# Substitutions in a nanobody designed against VapC

The target was the tRNA(fMet)-specific endonuclease VapC from Candidatus Venteria ishoeyi.

Target sequence: MKYMLDTNTCIYLMKGKPACVREKMLSLHGQEFFLSSIVISELWFGVFKSQQVDKNILILKCFIEPFTELTYGDAANQVYGNIRAKLQKMGTPIGSLDMLIAAHALAESACLVSNNTKEFSRVEGLVLENWIV

Starting nanobody, numbered sequentially along the chain: QVQLVESGGGLVRPGGSLRLSCAASGSLSFFSYVGWYRQAPGKQRELVARIKSSGTTNYADSVKGRFTISRDNAKNAVYLQMNSLKPEDTAVYYCNAQFGGLDEDNYWGQGTQVTVSS

This is the structural model for those sequences.
Amino acid sequence: MKYMLDTNTCIYLMKGKPACVREKMLSLHGQEFFLSSIVISELWFGVFKSQQVDKNILILKCFIEPFTELTYGDAANQVYGNIRAKLQKMGTPIGSLDMLIAAHALAESACLVSNNTKEFSRVEGLVLENWIV
Amino acid sequence: QVQLVESGGGLVRPGGSLRLSCAASGSLSFFSYVGWYRQAPGKQRELVARIKSSGTTNYADSVKGRFTISRDNAKNAVYLQMNSLKPEDTAVYYCNAQFGGLDEDNYWGQGTQVTVSS
Repeated sequence: MKYMLDTNTCIYLMKGKPACVREKMLSLHGQEFFLSSIVISELWFGVFKSQQVDKNILILKCFIEPFTELTYGDAANQVYGNIRAKLQKMGTPIGSLDMLIAAHALAESACLVSNNTKEFSRVEGLVLENWIV
Repeated sequence: QVQLVESGGGLVRPGGSLRLSCAASGSLSFFSYVGWYRQAPGKQRELVARIKSSGTTNYADSVKGRFTISRDNAKNAVYLQMNSLKPEDTAVYYCNAQFGGLDEDNYWGQGTQVTVSS
């Protein structure tokens, strides 16, 4: 299965808290894990707003290195437009960055890992897993 | 929790060879570095060799050309081939895996003794 991680899931993995998130990921053998370029951008924002920028640059580079980055591209652009139009007609908006992440996961036919299931469940066809127990 | 178990240590004559193995109970694919450290009595633990997920390796100067690190992701294992062993290579060798993130994200094995002696 292809997995894509949202920003908060990446933060939980880097902190090792809650432990169940990292334990879950490390138990999944032979699965593919990807990071959206949108998620990576948000993680860099967290680094530059932090109190220990130089340290956190090194931490983030080490975290990202074993994952495959997926560039947000034309397939995701089209999916985003469709999803946003549908949610607007229904009056059920979700956050702007979450919309981009959801569109990217759909375009890649990936399961999105997130604990924000309230918002992401509004996106038709998006496969979700919540690793928080 | 990922557990690391070393094997392959022992007593060997100078100039001999040993192959250390490290087996992991979880996936090593997502660790930024996996590798080997060693600690001789009365000394600090020092890096011997480490390998990134990309395959990039880093060796201590004292072992370059003699030791080779490799990994087998399908078997969740890391290996250290030690050739041309010297008495100064005598130490407890520890498998290590570093997950990207905070400094406390290191996982350590319990160690395996390597003794190089006539």

All structures and effects reported here were predicted by computation, and none was measured.

## F99->S/Y107->F

In the nanobody's CDR3, F99 lay against target L13, R22, M25 and F63, and Y107 hydrogen-bonded to R22. The double substitution was predicted to be severely damaging, and the starting design remained the running best. The mutant could not be placed reliably on the target. Serine probably left a largely hydrophobic patch uncovered, while phenylalanine lacked tyrosine's hydrogen-bonding hydroxyl.

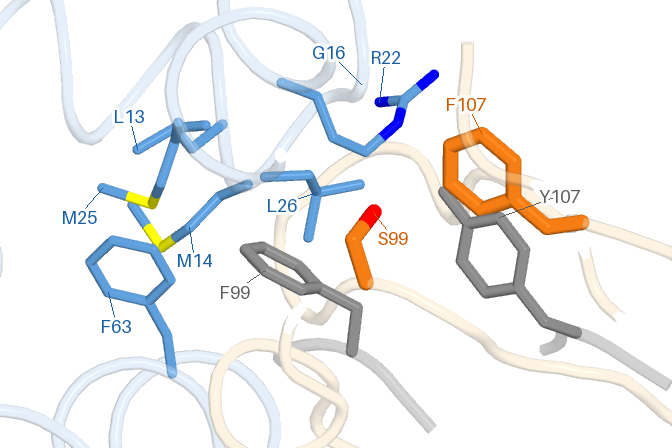
F99->S/Y107->F near target L13, R22, M25 and F63, with old side chains in gray, new ones in orange and target residues in blue. Dashes in these pictures mark polar contacts in a single prediction; a bond that most other predictions lack is treated as absent in the text.

## Y33->F/G100->F

Y33 in CDR1 grazed target C62, and G100 in CDR3 lightly touched target I59, C62 and F63. This pair was predicted to be damaging and was dropped. No dependable pose emerged, though a ring at position 100 may have crowded the target helix.

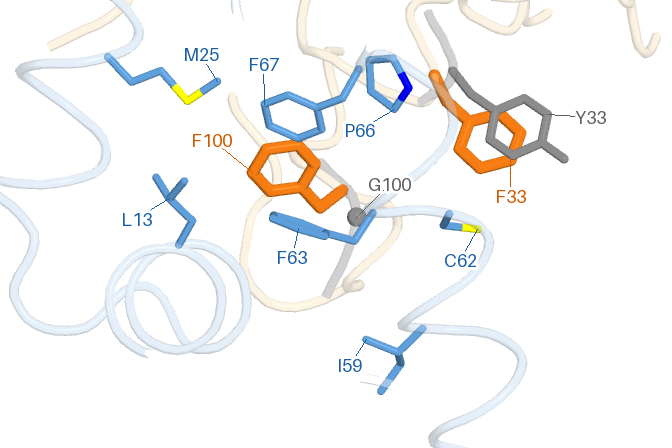
Y33->F/G100->F beside target I59, C62 and F63.

## G26->A/S54->N

G26 in CDR1 made marginal contact with target L26 and H29, while S54 in CDR2 hydrogen-bonded through its backbone to target E65. The substitutions were predicted to be tolerated, with no clear gain, and were not kept. A26 packed against target L26, and N54 both touched and hydrogen-bonded to E65. These gains may have been offset as binder S53 lost its bond to E65 and binder S32 its packing on C62.

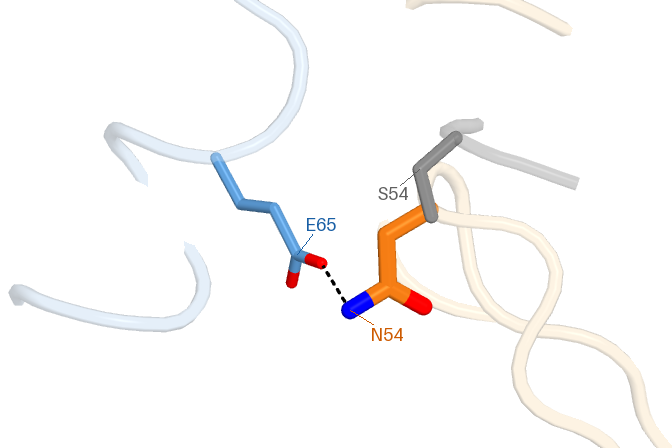
S54->N next to target E65.

## F30->I/G101->W

F30 in CDR1 sat among target M25, L26, F33 and F67, whereas G101 in CDR3 had no consistent partner. A strongly damaging effect was predicted, and the mutant was discarded. Its placement was uncertain. Branched isoleucine may have fitted the hydrophobic patch poorly, or tryptophan may have distorted a loop that relied on glycine's flexibility.

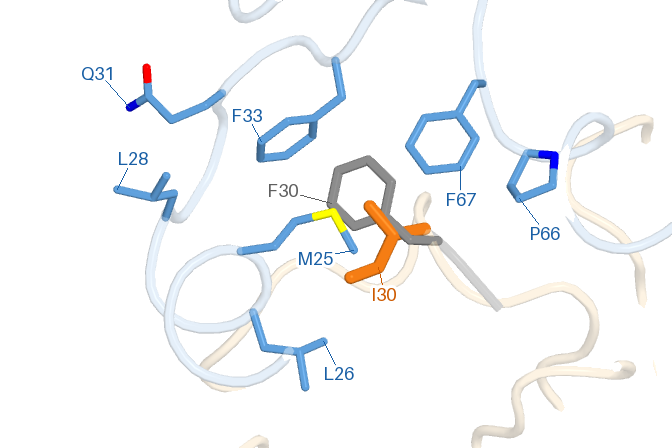
F30->I among target M25, L26, F33 and F67.

## F99->Y/D103->T

Within CDR3, F99 covered target L13, R22, M25 and F63, and D103 made no lasting contact. The mutant was predicted to be damaging, leaving the running best unchanged. Its contacts could not be assigned with confidence, but burying a hydroxyl among mostly nonpolar side chains was a plausible cost.

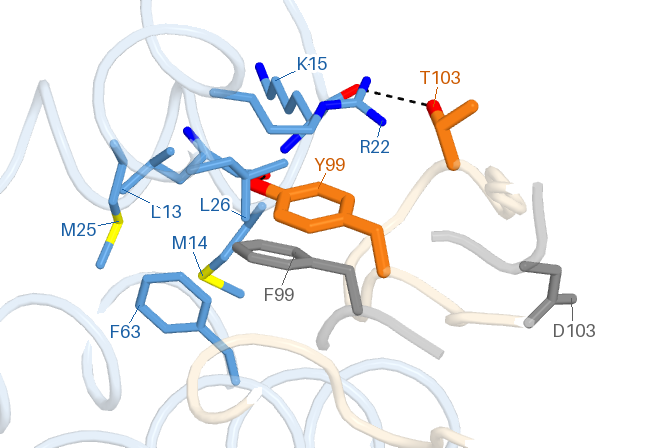
F99->Y/D103->T with target L13, K15, R22, M25 and F63.

## S27->H/G100->Y

S27 in CDR1 shared a backbone hydrogen bond with target L26, and G100 skimmed target I59, C62 and F63. Replacing both was predicted to be damaging, and neither change was retained. No reliable complex was obtained. Histidine can in principle keep a backbone bond, so bulk at position 100 seemed the likelier cause.

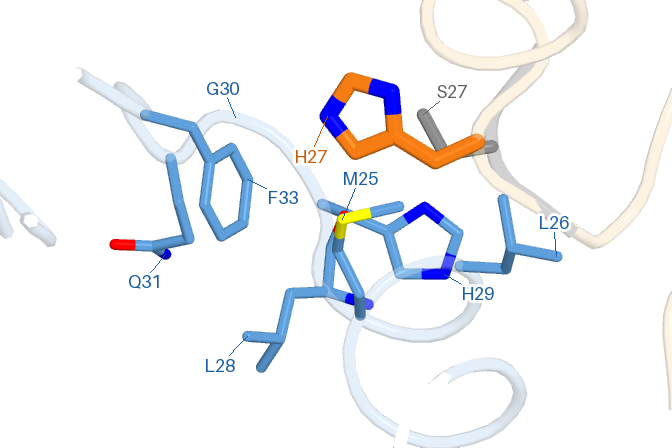
S27->H near target L26 and H29.

## S27->R/F99->Y

Binder S27 bonded to the main chain of target L26, while F99 rested on target L13, R22, M25 and F63. This combination was predicted to be damaging and was set aside. The binding geometry was unresolved. A second setback involving Y99 cast suspicion on its hydroxyl, although arginine could also have contributed.

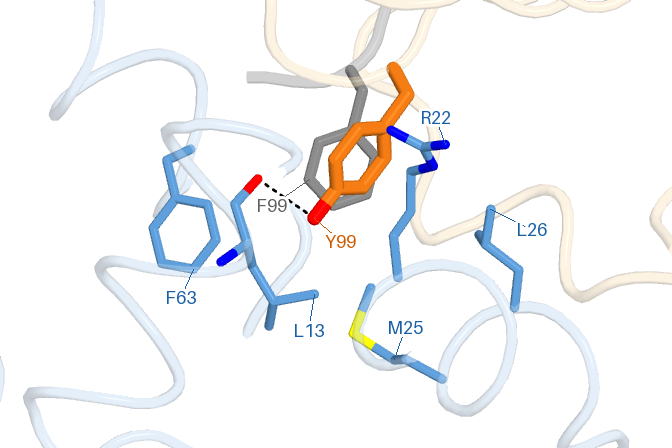
F99->Y against target L13, R22, M25 and F63.

## S32->A/L102->Y

S32 in CDR1 touched target C62 and hydrogen-bonded to its backbone, and L102 in CDR3 contacted target I59. The pair was predicted to be advantageous and became the running best. A32 kept the packing on C62 without the bond. Y102 retained I59, reached target M14 and K15, and formed a backbone-to-backbone hydrogen bond with M14. Binder D103 also gained a salt bridge to target R22. The broader CDR3 footprint probably helped, although neither substitution was tested alone.

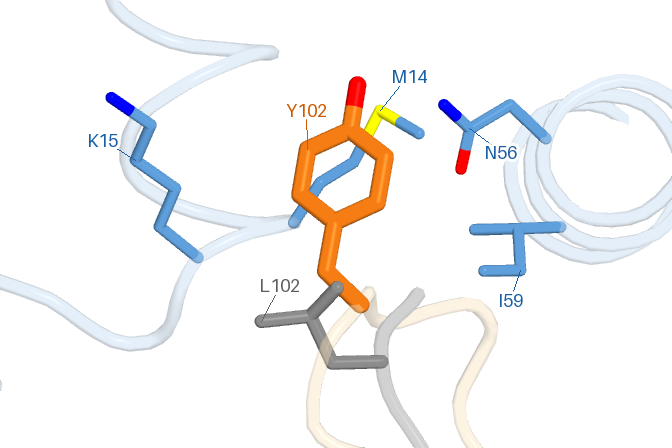
L102->Y beside target M14, K15 and I59.

## F99->L/D105->E

In the running best, F99 contacted target L13, R22, M25 and F63, and D105, also in CDR3, formed a salt bridge with R22. These substitutions were predicted to be damaging and were not adopted. L99 packed only against R22, E105 scarcely reached that arginine, and binder F30 lost target F67. Leucine appeared too small to span the patch, and losing the salt bridge may have added to the cost.

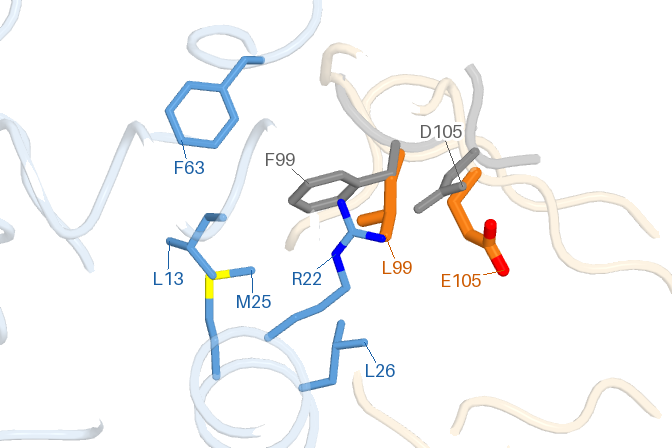
F99->L/D105->E around target L13, R22, M25 and F63.

## G100->Y/D105->Y

Binder G100 brushed target M14, I59, C62 and F63, while D105 paired with target R22. The predicted effect was damaging, so the running best stood. Y100 leaned on C62, which binder A32 no longer packed against, and Y105 lay against R22 without a charge pair. The ring at position 100 may have displaced an existing contact instead of adding one.

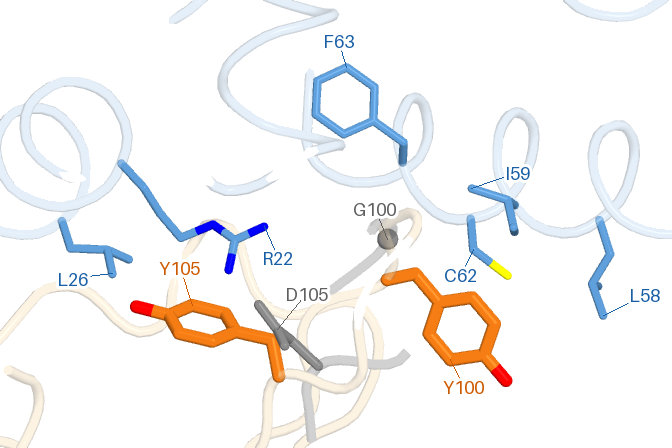
G100->Y/D105->Y with target R22, I59, C62 and F63.

## F30->L/D105->Y

Binder F30 touched target M25, L26, F33 and F67, and D105 was salt-bridged to target R22. Changing both was predicted to be advantageous, and the mutant became the running best. L30 kept M25, L26 and F33 but not F67, and Y105 only grazed R22. Packing on target E65 shifted from binder K52 to S54. These contacts did not explain the gain, but they suggested that neither the ring at position 30 nor this salt bridge was essential.

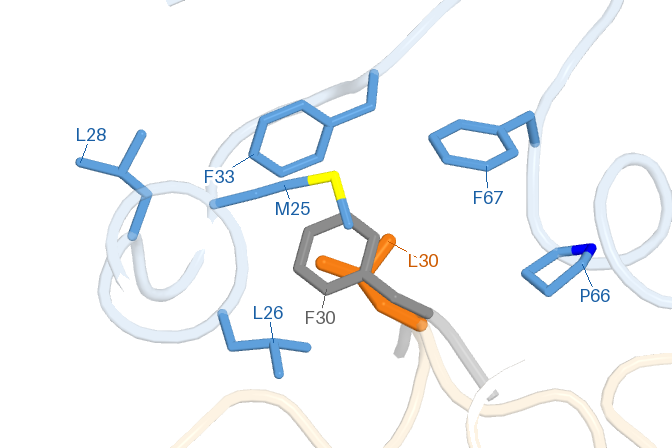
F30->L among target M25, L26, F33 and F67.

## F99->W/Y107->D

Binder F99 occupied the patch of target L13, R22, M25 and F63, and Y107 now made only glancing contact with target R22, E23 and L26. The mutant was predicted to be damaging and was discarded. W99 hydrogen-bonded to the L13 backbone and kept its packing except on F63, while D107 had no stable partner. Binder D103 and Y105 gained packing on target K15 and R22, respectively. A poorer fit of the larger ring, or removal of the tyrosine, may have outweighed these additions.

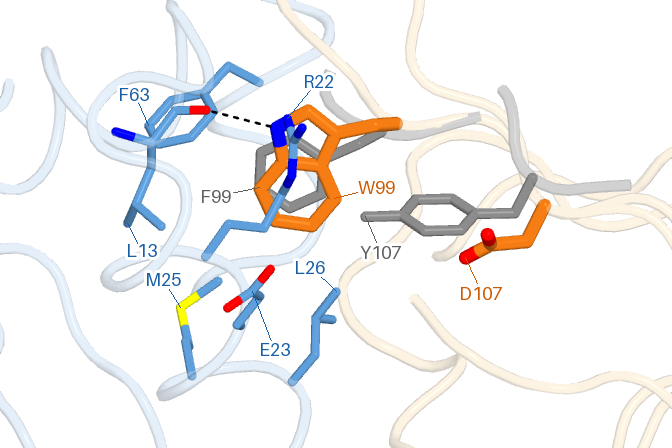
F99->W/Y107->D near target L13, R22, E23, M25 and F63.

## Q98->E/E104->I

In CDR3, Q98 had no persistent target contact, and E104 lay just within reach of target K55. Their replacement was predicted to be damaging and was not carried forward. Neither new residue engaged the target. Binder Y105 and Y107 gained contacts with target R22, but D103 lost its salt bridge there and F99 lost target F63, suggesting an indirect effect through loop shape.

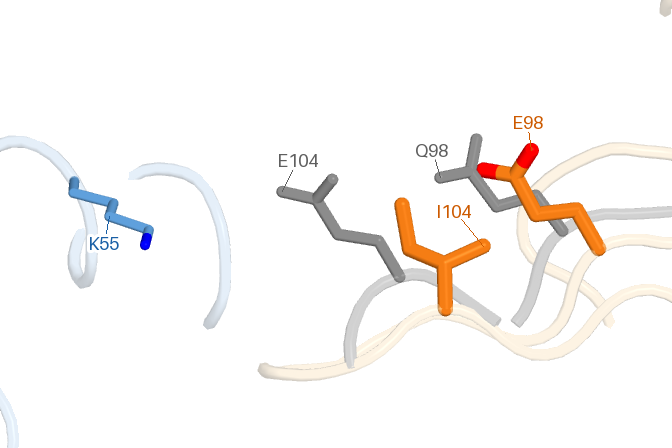
Q98->E/E104->I with target K55.

## Y102->F/E104->I

Binder Y102 contacted target M14, K15 and I59 and bonded to the M14 backbone, while E104 grazed target K55. A damaging effect was predicted, and the running best was retained. F102 preserved the tyrosine's contacts, and I104 made no steady ones. Binder Y105 and Y107 again gained contacts, while F99 lost target F63 and D103 its salt bridge. The recurring pattern pointed toward the shared E104->I without isolating it.

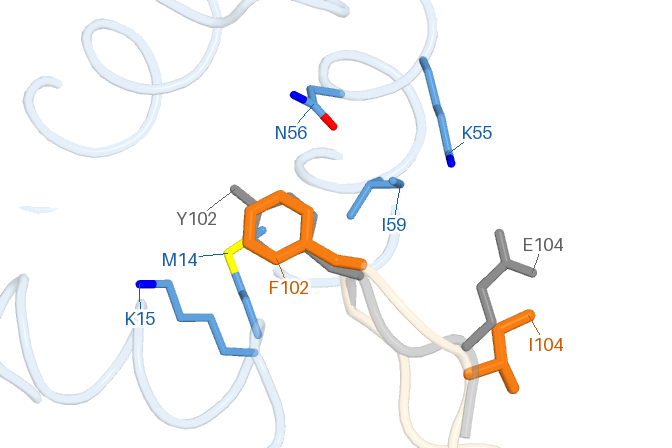
Y102->F/E104->I beside target M14, K15, K55 and I59.

## F99->W/G100->Y

Binder F99 pressed against target L13, R22, M25 and F63, and neighboring G100 lightly touched target M14, C62 and F63. Enlarging both was predicted to be severely damaging, and neither change was kept. W99 bonded to the L13 backbone and exchanged F63 for target L26, while Y100 met target I59 and C62. At target R22, binder Y105 and Y107 gained contacts and D103 lost its salt bridge. Adjacent bulky rings probably kept CDR3 from seating well.

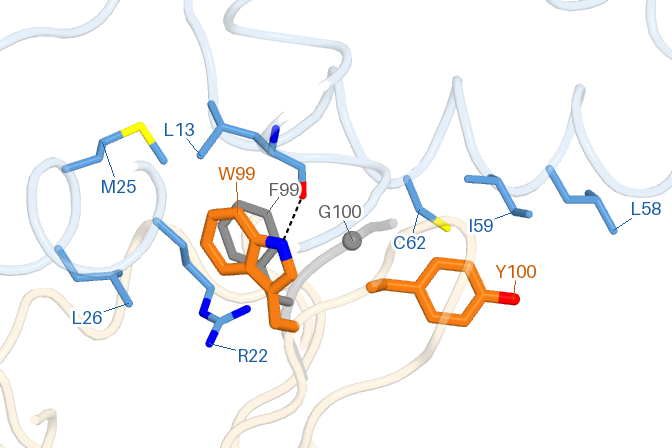
F99->W/G100->Y against target L13, R22, M25, L26, I59 and C62.

## F31->M/K52->R

F31 in CDR1 rested on target L26, and K52 in CDR2 hardly touched target E65. This mutant was predicted to be advantageous and took over as the running best. M31 kept L26, and R52 formed a salt bridge with E65. Binder S27, L30 and S53 gained packing on target L26, F67 and E65, respectively. Meanwhile, binder S54 lost its bond to E65, F99 its packing on target F63, and D103 its salt bridge. Arginine's longer reach toward the carboxylate plausibly helped, though flexible methionine may also have let CDR1 settle closer.

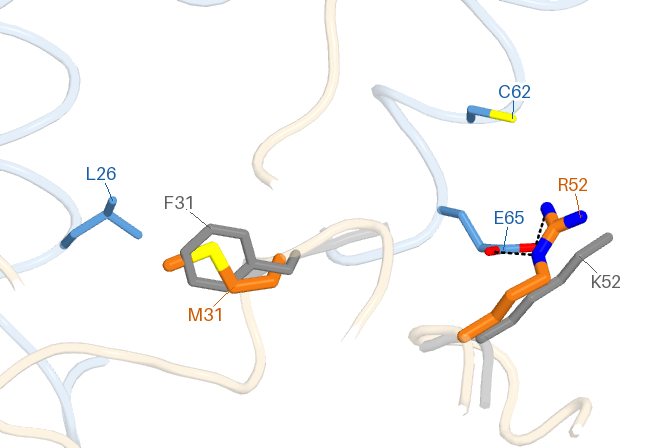
F31->M/K52->R with target L26, C62 and E65.

## D103->N/Y107->K

Binder D103 skimmed target M14 and K15, while Y107 now hydrogen-bonded to target R22 and E23 and lay against L26. The substitutions were predicted to be damaging and were dropped. N103 bonded to the K15 backbone, and binder F99 and Y105 picked up target F63 and L26, respectively, but K107 found no regular partner. Losing the tyrosine's contacts and placing a positive charge near R22 were the likely costs.

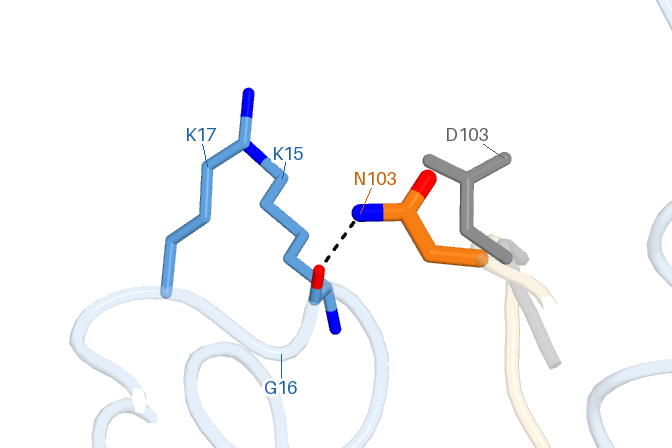
D103->N near target K15, G16 and K17.

## The design with F30->L/F31->M/S32->A/K52->R/L102->Y/D105->Y

The overall best design carried these six substitutions. Together they were predicted to be strongly advantageous relative to the starting nanobody, and the interface was modelled with confidence.

Final sequence: QVQLVESGGGLVRPGGSLRLSCAASGSLSLMAYVGWYRQAPGKQRELVARIRSSGTTNYADSVKGRFTISRDNAKNAVYLQMNSLKPEDTAVYYCNAQFGGYDEYNYWGQGTQVTVSS

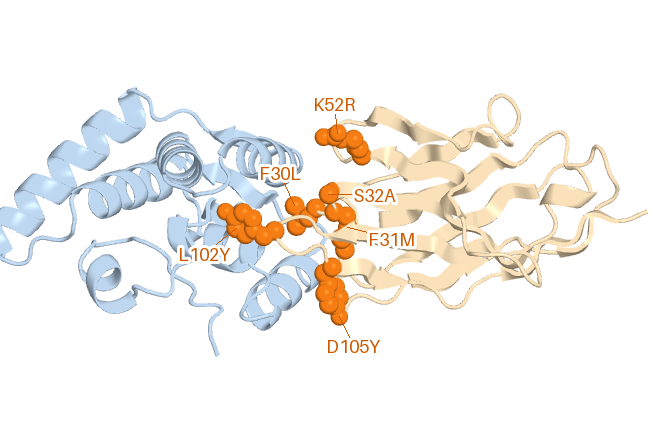
The final complex, with the target in pale blue, the binder in pale orange and side chains that differ from the start as orange spheres.

## What the predictions favored against VapC

The predictions favored nonpolar coverage of the target surface around M25 and L26. In CDR1, leucine at position 30 and methionine at 31 suited this role, beside a backbone hydrogen bond from S27, and alanine sufficed at 32. In CDR3, they favored phenylalanine at 99 against target L13, R22 and M25, and tyrosine at 102 across target M14, K15 and I59. Tyrosines at 105 and 107 met target R22, with Y107 also bonding to E23. In CDR2, a positively charged arginine at 52 and a hydrogen-bonding serine at 53 complemented target E65.

The predictions disfavored mutants that replaced binder F99 with a smaller, larger or more polar residue, put aromatic rings at G100 or G101, or removed Y107. Those with isoleucine at position 30 or 104 also fared poorly. Because every mutant changed two positions, each of these preferences remained an inference from paired substitutions.